# Fitting a minibinder to the helical face of an AAA family ATPase

A phenylalanine juts from a helix of our target, an AAA family ATPase, offering an aromatic ring amid small hydrophobic side chains, glutamates and arginines. A 79-residue minibinder covers this site with its first helix, two of its strands and nearby loops.

The target sequence: MSLIILTGASGSGKTAIAQAIARDHARRLAVYHFDSIGVPSLDAMVRDHGSPEAWQRDKTIEWLERLVPQAQKGRGVLFEGQMRPSFVVEAAVVTRADDYRLILIDCDDATRRHRLSAERGQPELADANMMNWAAYLRREAHAFGLEILDTSHLSLEQSAGTVLKYLLD

The starting binder: MELKLKIERRVSQKELIKMLRGMAGAARDDPDDAYVTSMRIKPKGGDYKVYIEFIFRGDDEEELRKLEAKILNALFNFQ

Predicted structure:
Amino acid sequence: MSLIILTGASGSGKTAIAQAIARDHARRLAVYHFDSIGVPSLDAMVRDHGSPEAWQRDKTIEWLERLVPQAQKGRGVLFEGQMRPSFVVEAAVVTRADDYRLILIDCDDATRRHRLSAERGQPELADANMMNWAAYLRREAHAFGLEILDTSHLSLEQSAGTVLKYLLD
Amino acid sequence: MELKLKIERRVSQKELIKMLRGMAGAARDDPDDAYVTSMRIKPKGGDYKVYIEFIFRGDDEEELRKLEAKILNALFNFQ
């Protein structure tokens, strides 16, 4: 297994997990973050892609066009973002990825609120819209039979260890 | 009560993308309808072989049969 994709709403722990793995395994793994390409304004997304959803779908495909060839050459690749599971699966079809794992990184609302407010200093993100987004991603994960890693009661080390196990599996 | 539905089918890329979008639409519209317990998508030449297993759980067989028909329609009749 050479391509692991972590998705999840803000506050799930996915970025911290990816960063911890990057620190400990930088010589063996390439770690990528969806938002490293920047996030355009809502108006730009609508103008250039038709909707925010279409923007995310198009960018998910562009990401996998870049990452799938690297993984096929044997480099371990870890990629994290807030992509809808359905967009990742569609992108894997379009790019003909045949050996990847998609995991929803998730947590309960109380844990998410605490992480966004106290740990990241972003209490404005810890609102009903974010909780609804997390619930929607969870529903898509169930609809596509995806593995869900619930981090609510796991340390960062435990969560990163679980993800790393999938990379080495 | 539990119903199982297993699907194995060869589809074009266009058909597969339509199936995936139908599944996402079902998740938006009917969030507790069914659970996929296994899904595999394997390239086969210019096409794909798709394997999906669903489980439907509830107390009313008639309602579960309606849900099964709804999922089949979403997967295969959305064109």

That ring is the target's Phe144, and the binder surrounds it with Leu20, Met23 and Ala24 from helix 1 and Val36 and Met39 from strand 2. On another target helix, Val93 meets the binder's Gln13, Leu16, Ile41 and Tyr48.

Each trial makes one or more swaps in the working design, meaning the best binder so far. All structures and binding effects are computed, and none has been tested at the bench.

## Helix 1 and the loop that follows

Engineered into the starting binder, Ala24→Lys loosens predicted binding. The alanine in helix 1 rests against the target's Phe144. Lysine keeps that contact, and adds a salt bridge to the target's Glu140 and a hydrogen bond to its Tyr136. It also brings positive charge near the target's Arg84, while the binder's Ala27 loses touch with Glu140. Repulsion and crowding may outweigh the new bonds, and alanine stays.

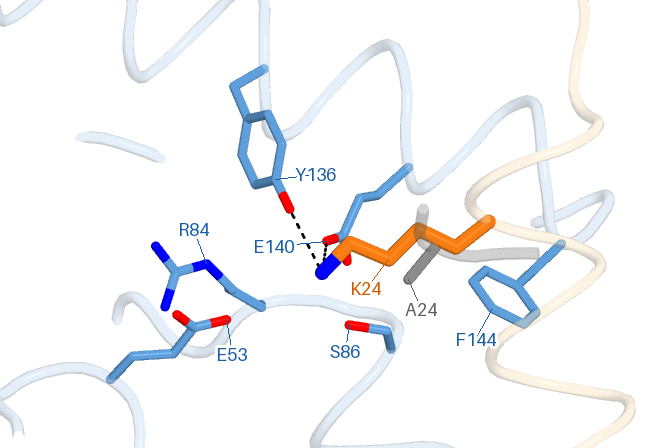
Ala24→Lys, with the old side chain in gray, the new one in orange, and target residues including Arg84, Tyr136, Glu140 and Phe144 in blue. In every panel, a dashed line is a polar contact in that particular model; the text counts only contacts that most of the models share.

Next to the working design, the Ile17→Phe variant is predicted to bind far worse. Ile17, also in helix 1, lies against the target's Glu90, whose side chain has a nonpolar stem beneath its charged tip. The variant cannot be placed reliably on the target, so its contacts are unknown. A rigid ring may simply be the wrong shape for this spot.

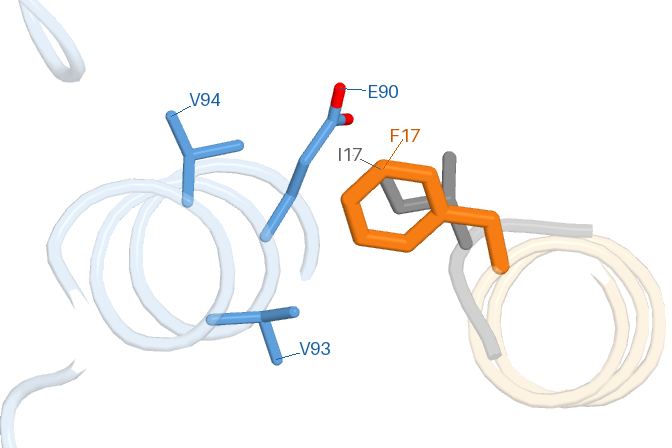
Ile17→Phe beside the target's Glu90, Val93 and Val94.

The binder carrying Arg28→Lys roughly matches the working design in modeled binding. Either side chain reaches from helix 1 to lean on the target's Tyr136. Both are long and positively charged, and arginine's guanidinium tip appears to add nothing special. With no clear gain, the swap is not kept.

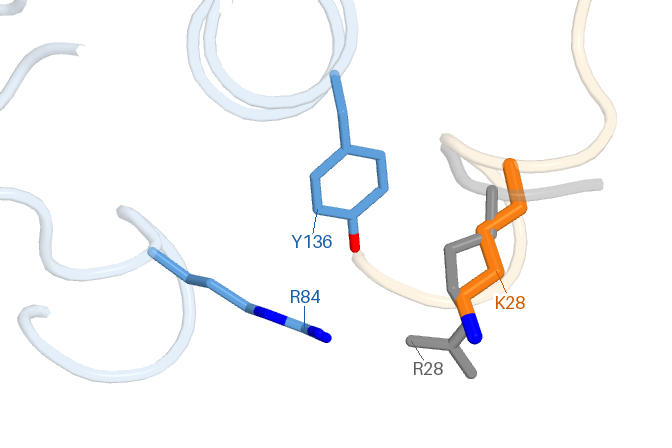
Arg28→Lys with the target's Arg84 and Tyr136.

The Tyr35→Phe variant's hold on the target is expected to remain about steady. Tyr35 sits in the binder loop leading into strand 2 and touches the target's His142. Phenylalanine, which lacks the hydroxyl, makes no lasting contact, suggesting that this touch contributes little. The working design retains tyrosine.

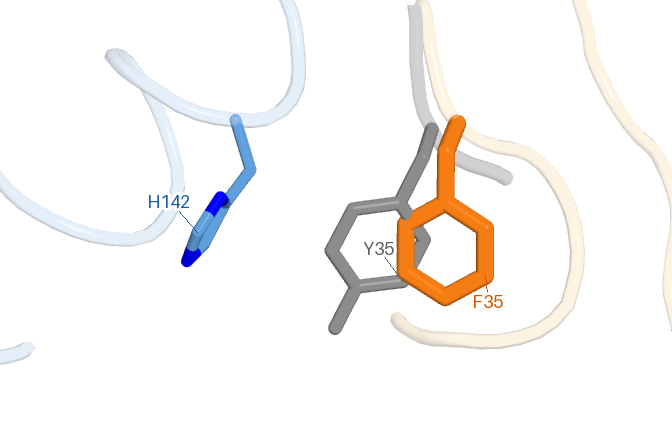
Tyr35→Phe near the target's His142.

## The face shared by helix 1 and strand 2

What Ile17→Val/Ile41→Ser does is sharply reduce predicted binding. Valine is one carbon smaller than isoleucine and still reaches the target's Glu90. On strand 2, the small, polar serine gives up Ile41's contact with the target's Val93, and elsewhere the binder's Ala27 parts from the target's Glu140. Lost hydrophobic packing is a plausible cause, though the blame cannot be assigned to either swap alone.

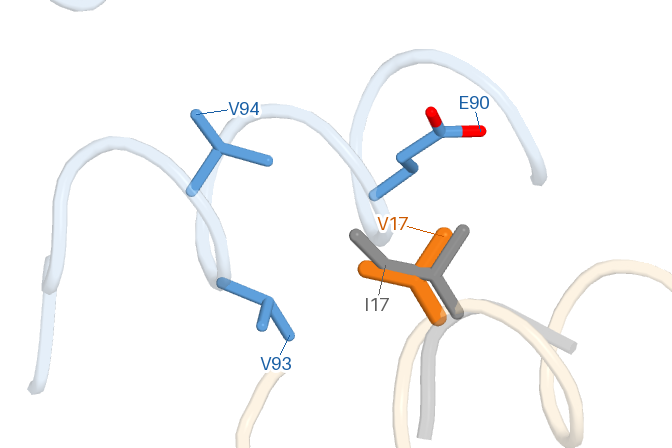
Ile17→Val with the target's Glu90, Val93 and Val94.

Versus the working design, Ala24→Ser is computed to bind worse. Serine stays against the target's Phe144 and hydrogen bonds to its Glu140, but the backbone hydrogen bond between the binder's Val36 and the target's His142 disappears. Like lysine, serine gains a polar contact and still falls behind. Position 24 seems to prefer something both small and nonpolar beside the ring.

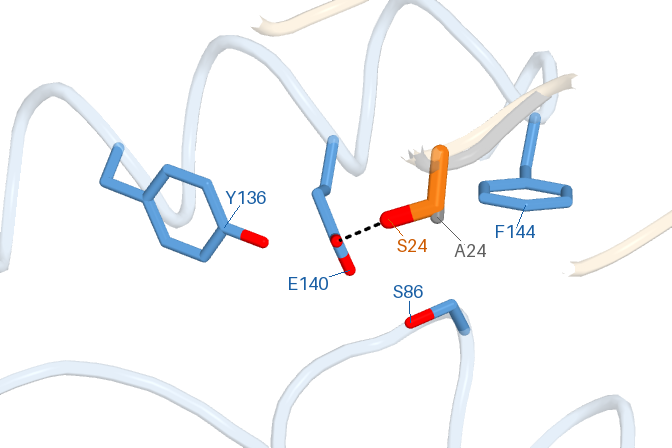
Ala24→Ser among the target's Ser86, Tyr136, Glu140 and Phe144.

Built into the working design, Arg21→Gln/Pro31→Ile weakens modeled binding. Arg21 in helix 1 forms a salt bridge with the target's Glu90, despite lying near the target's positive Arg57. Neutral glutamine loses both the attraction and the repulsion. In the binder's loop, isoleucine drops proline's contact with the target's Arg139, which the binder's Asp30 picks up. Val36 again loses its backbone bond to the target's His142. The missing salt bridge could explain the result, but so could a floppier loop.

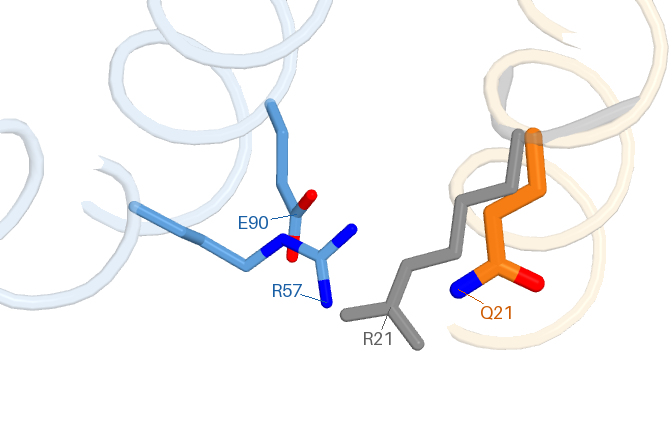
Arg21→Gln with the target's Arg57 and Glu90.

Compared with the working design, the Gln13→Asp/Met39→Ile variant is predicted to bind far worse. Gln13 in helix 1 ordinarily meets the target's Val93, and Met39 on strand 2 meets its Phe144. The variant yields no trustworthy arrangement on the target, so contacts cannot settle the cause. A short, charged aspartate may suit the valine poorly, or a branched isoleucine may fail to follow the ring as flexible methionine can.

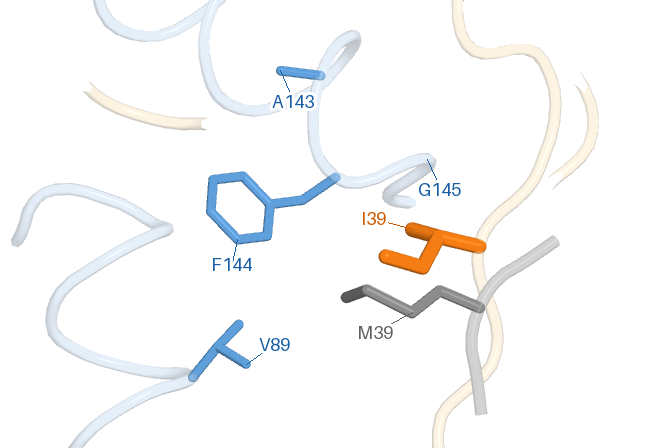
Met39→Ile beside the target's Val89, Ala143, Phe144 and Gly145.

The binder carrying Ile17→Glu falls far short of the working design in computed binding. The swap puts a negative charge where isoleucine rests on the target's negative Glu90. Repulsion is a reasonable guess, although there is no dependable model of the complex to check. Taken with the phenylalanine result, this suggests that position 17 is sensitive to both shape and chemistry. The starting binder remains the working design.

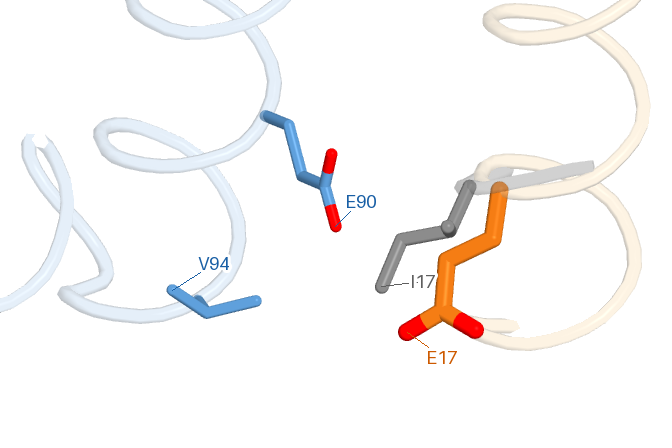
Ile17→Glu near the target's Glu90 and Val94.

## Around the target's Phe144 helix

With Val36→Thr/Thr37→Ser, engagement with the target is predicted to strengthen. Before the swaps, the binder's Val36 bonds backbone to backbone with the target's His142 and lies against its Ala143, Phe144 and Gly145, while the binder's Thr37 has no stable contact. Afterward, Thr36 only grazes His142. Ser37 takes over the backbone pairing and also hydrogen bonds to the main chain of His142, Ala143 and Gly145.

The end of a helix exposes backbone groups that lack partners, so a small hydroxyl may work here as a cap. Other binder residues gain contacts too: Gln13 bonds to the backbone of the target's Val93, Asp32 meets its Arg139, and Tyr35 meets its Ala143. The two strand 2 swaps share the credit, and both enter the working design.

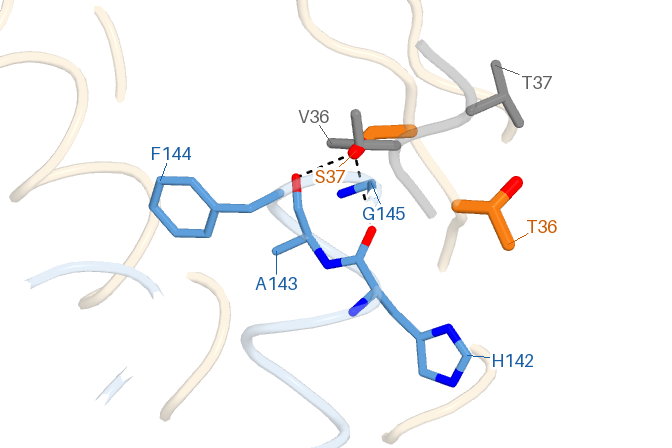
Val36→Thr/Thr37→Ser, with the old binder laid onto the new pose, beside the target's His142, Ala143, Phe144 and Gly145.

The net effect of Asp32→Pro/Met39→His is to reduce expected binding. In the updated working design, the loop residue Asp32 forms salt bridges with the target's Arg138 and Arg139. Proline still touches Arg139 but has no charge to offer. Histidine keeps methionine's contact with the target's Phe144 and adds a hydrogen bond to its backbone. The binder's Ser37 also gains a backbone pairing with the target's Gly145, while its Gln13 loses the bond to the target's Val93. The lost salt bridges may outweigh the gains, though either swap could be responsible, and neither is kept.

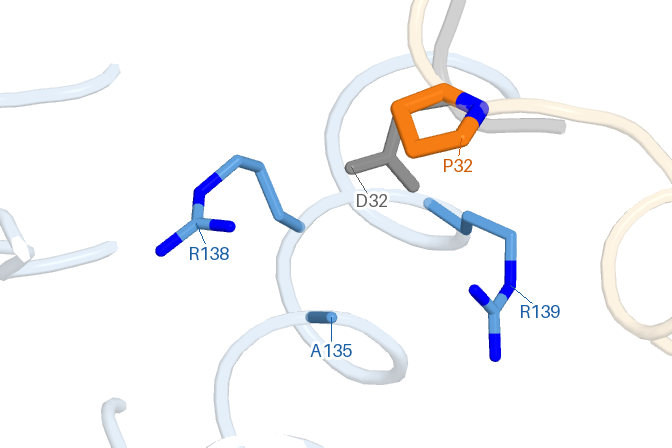
Asp32→Pro with the target's Ala135, Arg138 and Arg139.

Against the working design, Arg28→Ala is modeled to bind about equally well. Even alanine reaches the target's Tyr136 from helix 1, and it removes a positive charge near the target's Arg84. Together with the lysine trial, this implies that a long side chain brings little net benefit here. Arg28 stays in place.

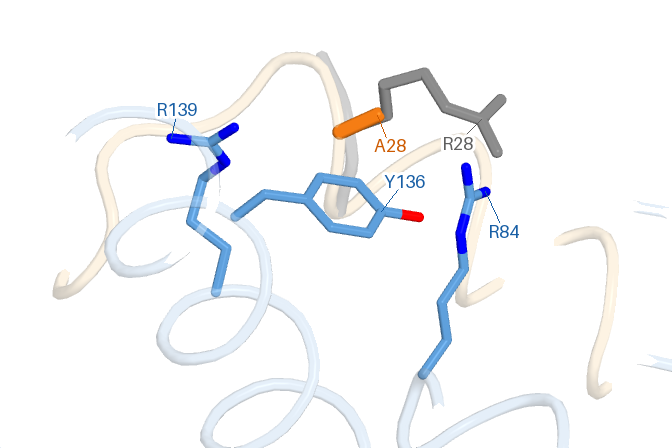
Arg28→Ala near the target's Arg84, Tyr136 and Arg139.

## The target's Val93 and the Arg96 loop

Introduced into the working design, Tyr48→Phe tightens predicted binding. On strand 3, tyrosine sits against the target's Val93 and hydrogen bonds to its backbone. Phenylalanine gives up that bond and rests on both Val93 and the target's Arg96. The binder's Gln13 also loses its bond to Val93, but its Ile41 regains contact with that valine. In the nearby binder loop, Pro43 settles against Arg96 and the backbone of Gly45 bonds to it. Removing the hydroxyl may let this whole corner fit more snugly, and Phe48 is carried forward.

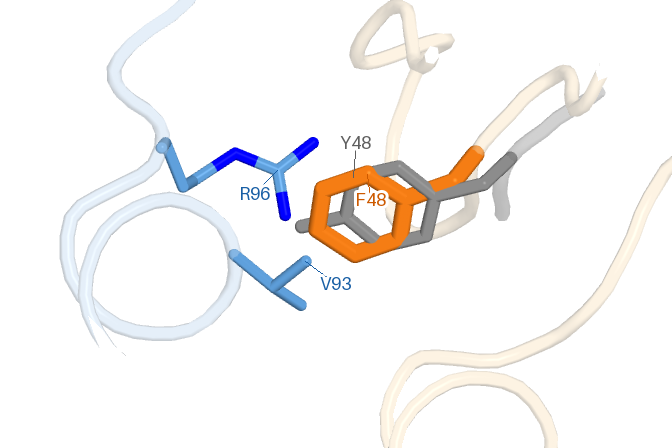
Tyr48→Phe with the target's Val93 and Arg96.

Next to this working design, the Ile41→Met variant is expected to bind worse. Isoleucine on strand 2 touches the target's Val93, and the longer methionine reaches its Val89 as well. However, the binder's Pro43 comes away from the target's Arg96. The extra reach may disturb neighboring packing, and a branched isoleucine may support the strand better, so the swap is set aside.

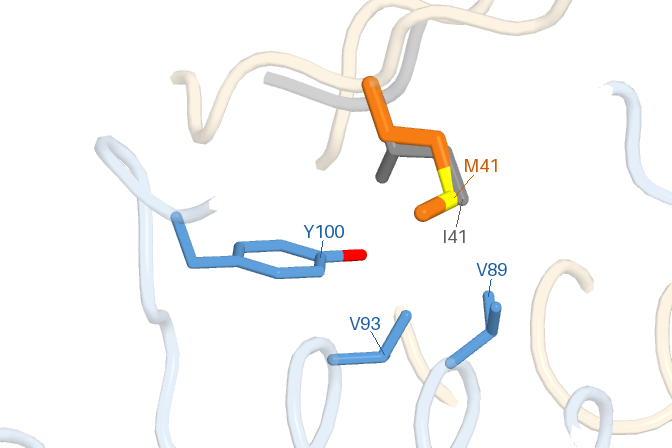
Ile41→Met beside the target's Val89, Val93 and Tyr100.

The binder carrying Gly45→Pro is about level with the working design in computed binding. Glycine's backbone hydrogen bonds to the target's Arg96, whereas proline hardly reaches it. The backbone of the binder's Lys44 takes up that bond, which may compensate. Farther away, the binder's Arg21 meets the target's Arg57, and its Ser37 loses the backbone pairing with the target's His142. Glycine remains in the loop.

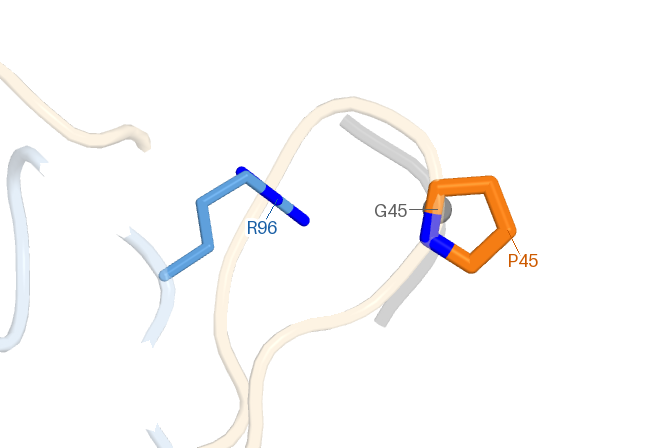
Gly45→Pro near the target's Arg96.

## Where helix 1 meets the target's Phe144

The Met23→Leu variant's engagement with the target is predicted to strengthen. Methionine contacts the target's Phe144, while leucine covers both that ring and the adjacent Ala143. The backbone of the binder's Asp30 also gains a hydrogen bond to the target's Arg139. Leucine favors helices and has less flexibility to lose on binding, and its forked tip may fit this nonpolar patch more fully. The swap joins the working design.

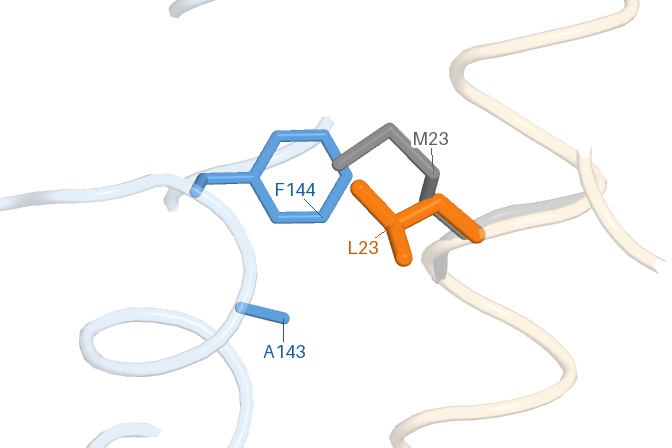
Met23→Leu with the target's Ala143 and Phe144.

## The whole interface

The best design overall carries Met23→Leu/Val36→Thr/Thr37→Ser/Tyr48→Phe. It is predicted to bind far better than the starting binder, and its interface is modeled with confidence.

Its sequence: MELKLKIERRVSQKELIKMLRGLAGAARDDPDDAYTSSMRIKPKGGDFKVYIEFIFRGDDEEELRKLEAKILNALFNFQ

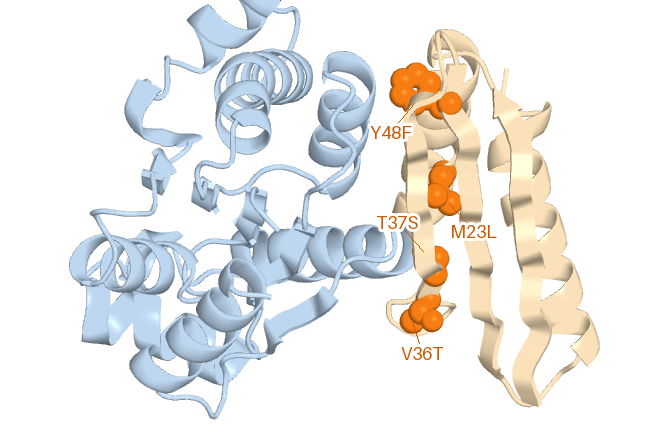
The final complex, with the target in pale blue, the binder in pale orange and the side chains that differ from the start as orange spheres.

The predictions favor a binder that covers two hydrophobic patches closely. The target's Phe144 takes the binder's nonpolar Leu20, Leu23 and Met39, with a small alanine at position 24. The target's Val93 takes Gln13, Leu16, a branched Ile41 and Phe48, a ring without a hydroxyl. Against the target's Glu90, isoleucine is the best residue tried at binder position 17.

Around that core, the models favor polar groups with well-matched partners. The binder's Thr36 and Ser37 sit together at the end of the target's helix, Arg21 faces the target's Glu90, Asp32 faces its Arg138, and loop backbone bonds to its Arg96 and Arg139. Binder positions 28, 35 and 45 tolerate the swaps tried.

The predictions argue against phenylalanine or glutamate at binder position 17, lysine or serine at 24, and methionine at 41. Less certainly, because the swaps come in pairs, they also discourage removing the salt bridges, putting serine at 41, or replacing Gln13 and Met39. On this surface, a snug nonpolar fit appears to matter more than an extra polar bond beside the hydrophobic patches.